Designing a minibinder against gamma-soluble NSF attachment protein

The starting design was a 91-residue minibinder modelled against gamma-soluble NSF attachment protein from rosids, possibly a single domain of it. Structures and gains or losses in binding were all computed, and none was checked by experiment.

Target sequence: MFSVTQRYLDAAPLQLKFGLAASKCNATNSQCKAYLSAIIIYLYTNDYKQAEMCYNDCSQIDAFCKSDQNRCASNLLAAYSDGDIEEIKRIAQSSSISNLDHSMIRLARKLPTGDVSALKGNTARQEDQPLDENDLT

Starting binder sequence: SILKLFVKAQKELYEEAEALGLPVEGAFLVDKDDLKNMIKKDVEEEGIDEEEAEKYADLILKLQKKGKKGFKKLMKLLDDDDDDDDDDDDN

Predicted complex (target, then binder):
Amino acid sequence: MFSVTQRYLDAAPLQLKFGLAASKCNATNSQCKAYLSAIIIYLYTNDYKQAEMCYNDCSQIDAFCKSDQNRCASNLLAAYSDGDIEEIKRIAQSSSISNLDHSMIRLARKLPTGDVSALKGNTARQEDQPLDENDLT
Amino acid sequence: SILKLFVKAQKELYEEAEALGLPVEGAFLVDKDDLKNMIKKDVEEEGIDEEEAEKYADLILKLQKKGKKGFKKLMKLLDDDDDDDDDDDDN
Repeated sequence: MFSVTQRYLDAAPLQLKFGLAASKCNATNSQCKAYLSAIIIYLYTNDYKQAEMCYNDCSQIDAFCKSDQNRCASNLLAAYSDGDIEEIKRIAQSSSISNLDHSMIRLARKLPTGDVSALKGNTARQEDQPLDENDLT
Repeated sequence: SILKLFVKAQKELYEEAEALGLPVEGAFLVDKDDLKNMIKKDVEEEGIDEEEAEKYADLILKLQKKGKKGFKKLMKLLDDDDDDDDDDDDN
């Protein structure tokens, strides 16, 4: 149980290897998604420094530098640096992350901010007015 | 082929992750648009249309989610069955 976070520390380097393999096959979307995934994994493991280093390293690659995934990662790192929990949660549900694998989408929803896990039951429904269809407002 | 090369790389990463005890379910999945593009390139001579490429992409993704066995089956589907059906016998 407590080792789930520990196991993800090994997963981030594999995502980076996946991005490299994708690059070699001209799978640019997969490459950029893999890099964003690695950064999210490092953030999930409470390793902001490693996430930031990973972001800087990946940004040397032109395809990632120009991608929506880069911008998403940059904004997410900034939100962590500012301690902006609301922004972290907002970015975790952004389109750039919603286009990742389901496993990464779920991981992003569990990003550590103290209370991120409170959203687990309403993944499809955010708190964006979780009212019945009867609510006319 | 590009698609086979990529799927082989995915399989190796999946196996590496599994050996490390990582939860591999839903990991290392290719972007569907990239996958469709690779499929089209691999069968350019056949002239596959978009709907057919989508069906192949869905099959490939489904097999990838089955883990090691799914990847092994996927490798055979991407090569004719008469292509190294065993590992590595390499002439």

The binder's first helix lay along a target helix. Binder Ile2, Phe6, Gln10 and Leu13 covered the stretch from target Lys17 to Cys25, and binder Glu16 formed a salt bridge with Lys17. In the following binder loop, Leu22 rested on target Arg7, Asp10 and Ala11, and Phe28 on Leu14, Gln15 and Phe18. Binder Asp31 and Asp34 hydrogen-bonded to target Asn29 and Ser30, with Asp31 also pairing with Lys33. Each mutant was built on and compared with the baseline, the best design up to that point.

Mutant 1. L35A outperformed the starting design in silico and became the baseline. Neither leucine nor alanine at this position in the binder's second helix held a steady target contact, so the contacts did not explain the gain. The smaller side chain may have helped neighbouring Asp34 settle.

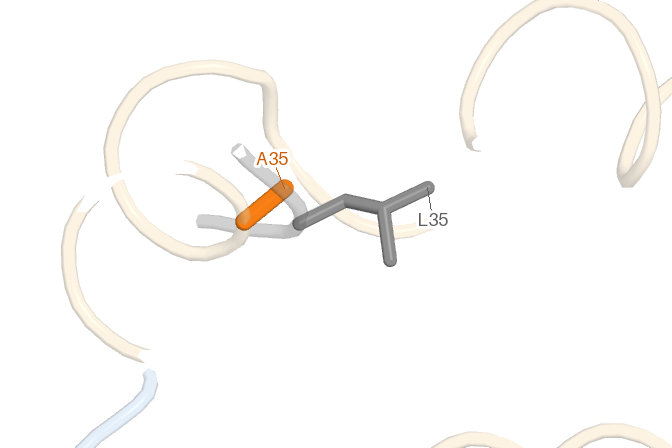
L35A, with no target residue near enough to draw; close-ups show old side chains in gray, new ones in orange and target residues in blue. Throughout, dashed lines are the polar contacts of just the one model drawn; a bond that most other predictions lack is treated as absent in the text.

Mutant 2. L20K with L22I performed on a par with the baseline and was not kept. Binder Leu20, in the first helix, had only grazed the target, and lysine made no lasting contact. At position 22, isoleucine gave up target Arg7 but kept Ala11 and reached Asp10 and Leu14, perhaps an even trade.

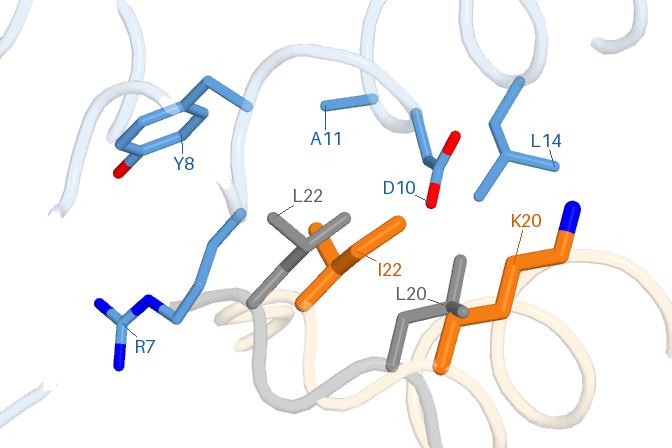
L22I and L20K beside target Arg7, Tyr8, Asp10, Ala11 and Leu14.

Mutant 3. I60F, in the binder's third helix, underperformed in silico. Neither side chain engaged the target, yet binder Gln10 lost target Phe18, Phe28 lost Gln15, and Leu29 lost its backbone hydrogen bond to Asp101. The bulkier ring may have disturbed the binder's own packing.

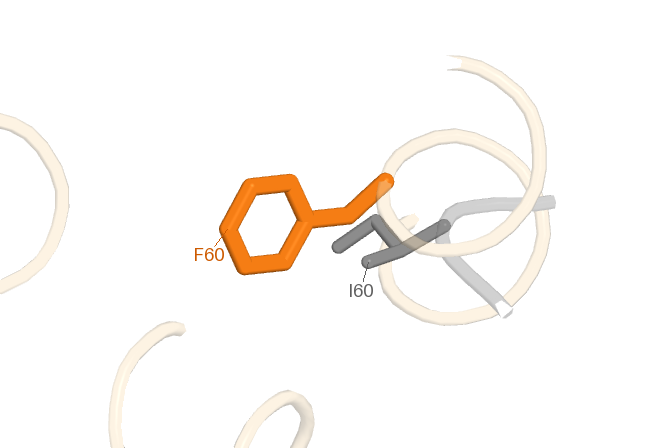
I60F, with no target residue within drawing range.

Mutant 4. L13A with D34L underperformed severely in silico, and no reliable binding pose emerged. Binder Leu13 had covered target Lys17 and Phe18, while Asp34 had hydrogen-bonded to Asn29 and Ser30. Alanine offers less surface and leucine's side chain cannot hydrogen-bond, so either mutation could have been responsible.

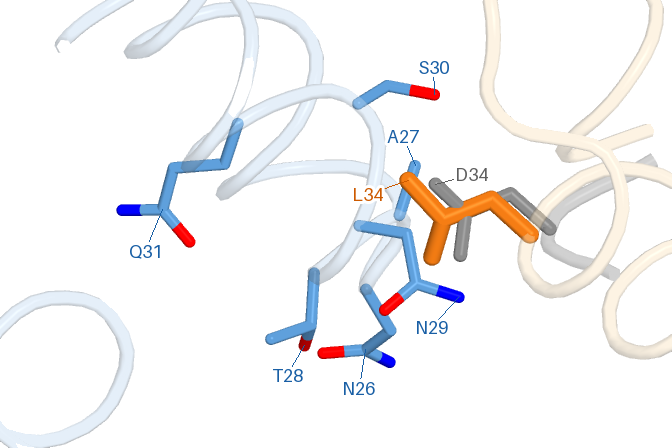
D34L overlaid on the baseline pose, beside target Asn26 through Gln31.

Mutant 5. F6M with L20K outperformed the baseline in silico, and both mutations were carried forward. In the first helix, Met6 kept phenylalanine's contacts with target Phe18, Ala21, Ala22 and Cys25 but released Ala27, which binder Met38 now touched. Lys20 only brushed target Asp10, and binder Leu22 gained a contact there. Flexible methionine may have fitted this nonpolar patch better, and lysine may have suited the nearby acid, but neither was tested alone. The three contacts lost in mutant 3 disappeared here too, so their loss alone probably did not explain that earlier result.

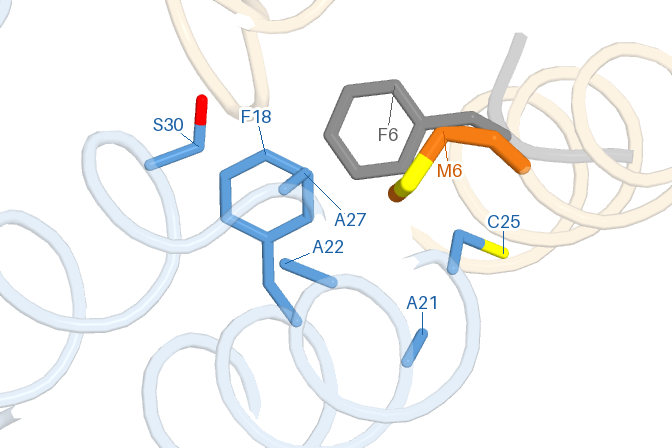
F6M among target Phe18, Ala21, Ala22, Cys25, Ala27 and Ser30.

Mutant 6. L29N with D82E left predicted performance essentially unchanged, and the baseline stood. Both positions lay in binder loops. Asparagine, like leucine, merely skimmed target Phe18, Ser30 and Asp101, and neither acid at position 82 made a steady contact.

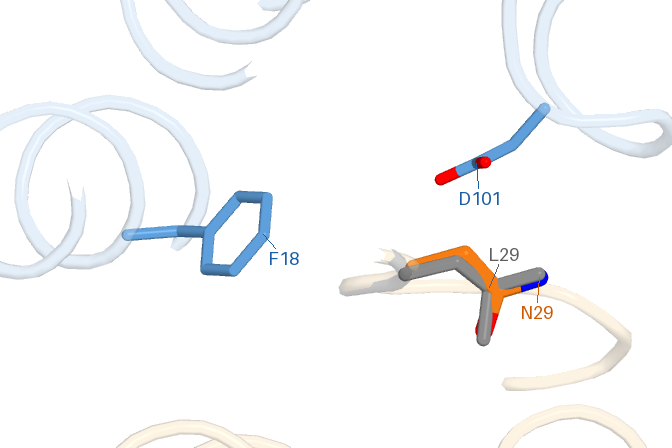
L29N near target Phe18 and Asp101.

Mutant 7. L63Y came out level with the baseline in silico and was set aside. Neither residue at this third-helix position made a lasting target contact. Unlike position 60, it apparently had room for an aromatic ring.

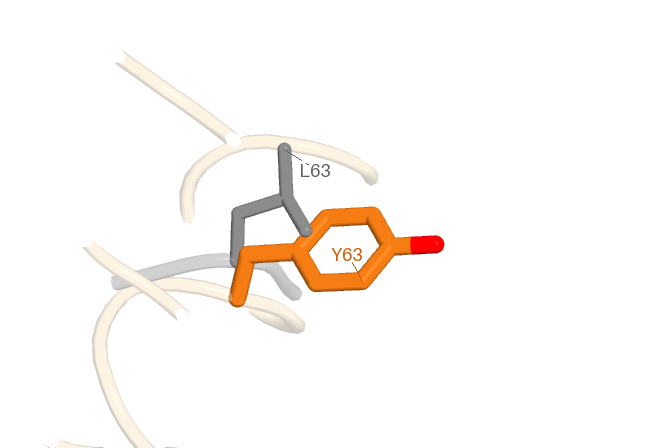
L63Y, with no target residue close enough to show.

Mutant 8. With E51K, the prediction again matched the baseline, which stayed in place. The mutation reversed a charge in the binder's third helix, but neither glutamate nor lysine had a steady partner on the target.

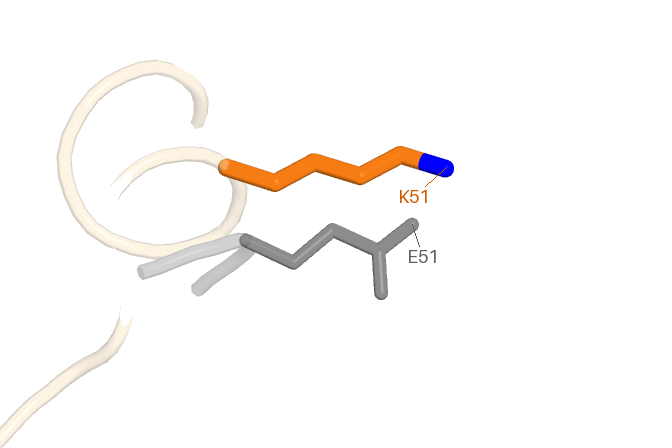
E51K, with no target residue nearby to draw.

Mutant 9. D34F underperformed by a wide margin in silico and yielded no trustworthy pose. In the baseline, binder Asp34 had hydrogen-bonded to the backbone of target Thr28, Asn29 and Ser30 and to the Ser30 side chain. These residues begin a helix, where exposed backbone NH groups favor a small, negatively charged acceptor. Phenylalanine could not fill that role, and this single mutation suggested that losing Asp34 could have been enough to explain mutant 4.

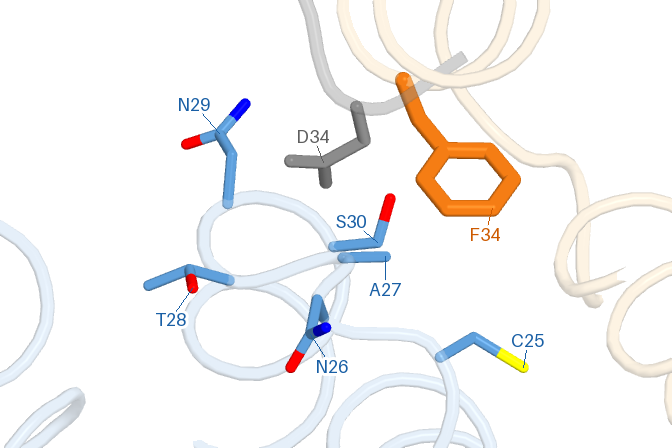
D34F beside target Cys25 through Ser30.

Mutant 10. F28V underperformed the baseline in silico. The binder's loop phenylalanine had spanned target Leu14 and Phe18, whereas the shorter valine reached only Phe18. Elsewhere, binder Met38 lost target Ala27, and Lys20 approached the like-charged target Lys17. New contacts from binder Pro23 to Arg7 and from the Glu25 backbone to Ser103 apparently did not compensate.

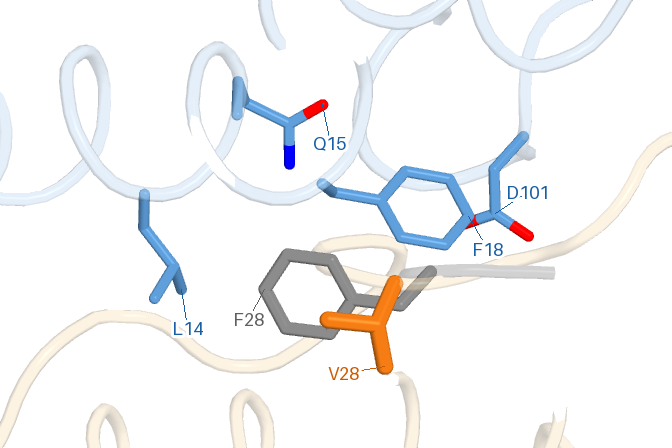
F28V near target Leu14, Gln15, Phe18 and Asp101.

Mutant 11. P23M with D34M heavily underperformed in silico. Binder Pro23 had scarcely touched target Tyr8, and Met23 made no steady contact. Met34 lay against target Ala27 and Ser30 without any of aspartate's hydrogen bonds, and binder Asp31 lost its packing on Asn29 and its backbone bond to Ser30. The proline mutation may have contributed, but the result fitted the other nonpolar replacements of Asp34.

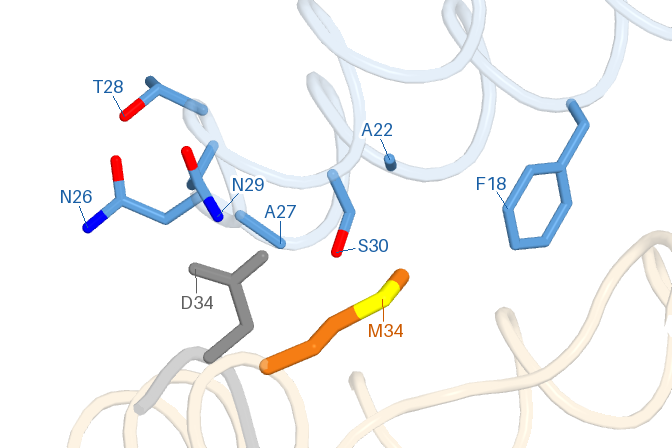
D34M with target Phe18, Ala22 and Asn26 through Ser30.

Mutant 12. I2K, at the start of the binder's first helix, underperformed in silico. Lysine kept isoleucine's contact with target Cys25 and added a hydrogen bond to the Lys24 backbone. Binder Leu29 gained target Asp101, while Met38 lost Ala27. A branched nonpolar side chain probably covered Cys25 better, and an exposed hydrogen bond may add little because water competes for it.

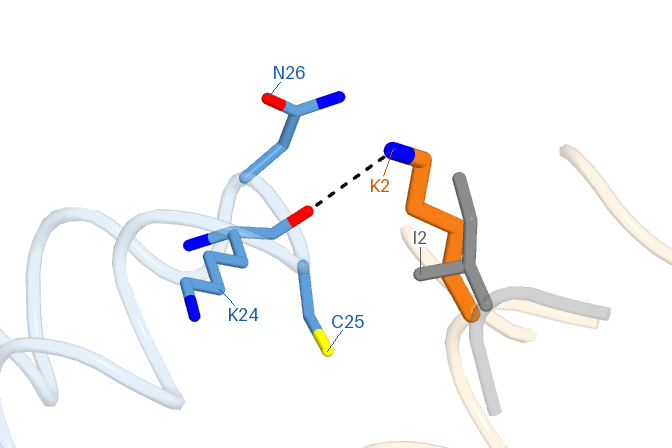
I2K beside target Lys24, Cys25 and Asn26.

Mutant 13. L22I paired with L29A underperformed the baseline in silico. Binder Ile22 retained target Asp10 and Ala11 but lost Arg7, Ala29 lost a faint contact with Asp101, and Met38 left Ala27. L22I had been tolerated in mutant 2, where it also reached Leu14, so the cost could have come from L29A, the changed background or the combination.

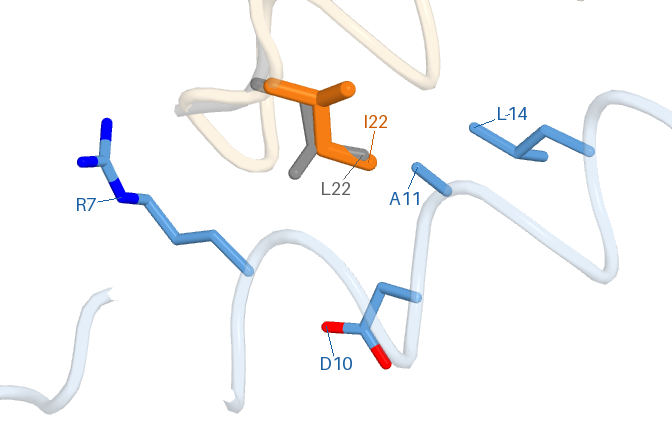
L22I near target Arg7, Asp10, Ala11 and Leu14.

Mutant 14. In silico, L22K underperformed. The binder's new lysine formed a salt bridge with target Asp10 but gave up leucine's packing against Arg7 and Ala11. Nonpolar coverage seemed to be worth more here than an ion pair, especially one that placed a positive charge near Arg7.

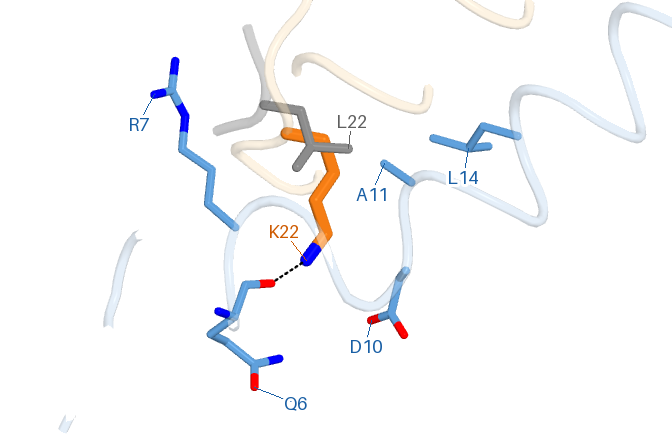
L22K among target Gln6, Arg7, Asp10, Ala11 and Leu14.

Mutant 15. Q10F with E16R, both in the first helix, underperformed sharply in silico. Binder Phe10 settled on target Phe18 and Ala22, where glutamine had only grazed Phe18, while Met6 lost Phe18 and Ala21 and shifted to Ala27. Arg16 gave up glutamate's contact with target Leu14 and replaced the salt bridge to Lys17 with a pairing of like charges. Both crowding and repulsion were plausible causes, and the double mutant could not separate them.

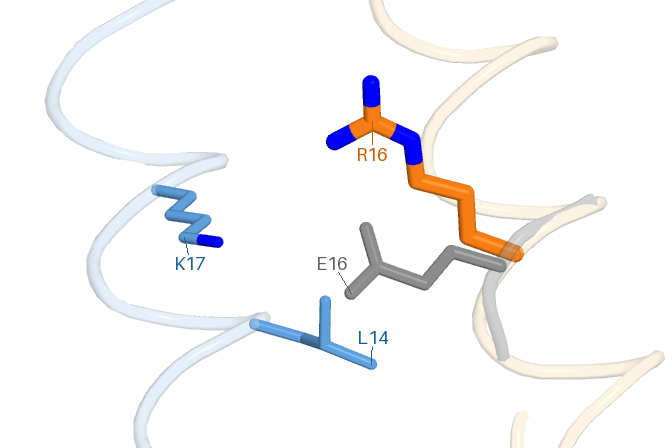
E16R beside target Leu14 and Lys17.

Mutant 16. L13W greatly underperformed the baseline in silico. Tryptophan touched the same target residues as leucine, Lys17 and Phe18, and binder Gln10 and Glu25 even gained contacts with Phe18 and Ser103. The contacts therefore did not explain the loss, though the large ring may have fitted poorly between the helices.

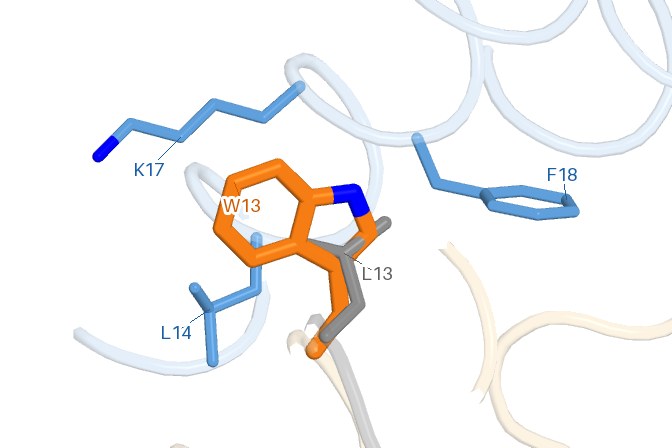
L13W against target Leu14, Lys17 and Phe18.

The best design overall was mutant 5, carrying L35A, F6M and L20K. It far outperformed the starting design in silico, and its interface was predicted with confidence.

Final binder sequence: SILKLMVKAQKELYEEAEAKGLPVEGAFLVDKDDAKNMIKKDVEEEGIDEEEAEKYADLILKLQKKGKKGFKKLMKLLDDDDDDDDDDDDN

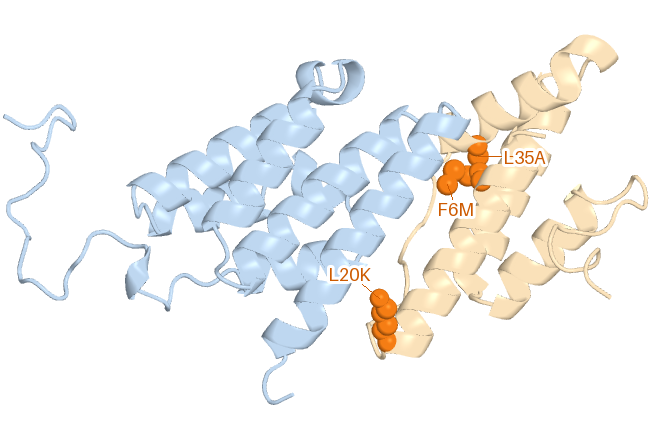
The final complex, with the target in pale blue, the binder in pale orange and side chains differing from the start as orange spheres.

For this target, the predictions favored a fitted nonpolar face along the helix from Arg7 to Cys25. On the binder, that meant isoleucine at position 2, methionine at 6, leucine at 13, a branched nonpolar residue such as leucine at 22, and phenylalanine at 28, with Met38 covering target Ala27. They also favored acidic partners for the polar sites: binder Glu16 facing target Lys17, Asp31 facing Asn29 and Lys33, and most clearly Asp34 bonding to Thr28, Asn29 and Ser30. Outside the main contacts, alanine was preferred at binder position 35, and lysine was accepted at 20.

The predictions argued against nonpolar replacements for Asp34, lysine at positions 2 or 22, valine at 28, tryptophan at 13, phenylalanine at 60, and the combination of Phe10 with Arg16. An added hydrogen bond or salt bridge did not improve predicted binding when it came at the cost of a well-placed nonpolar side chain.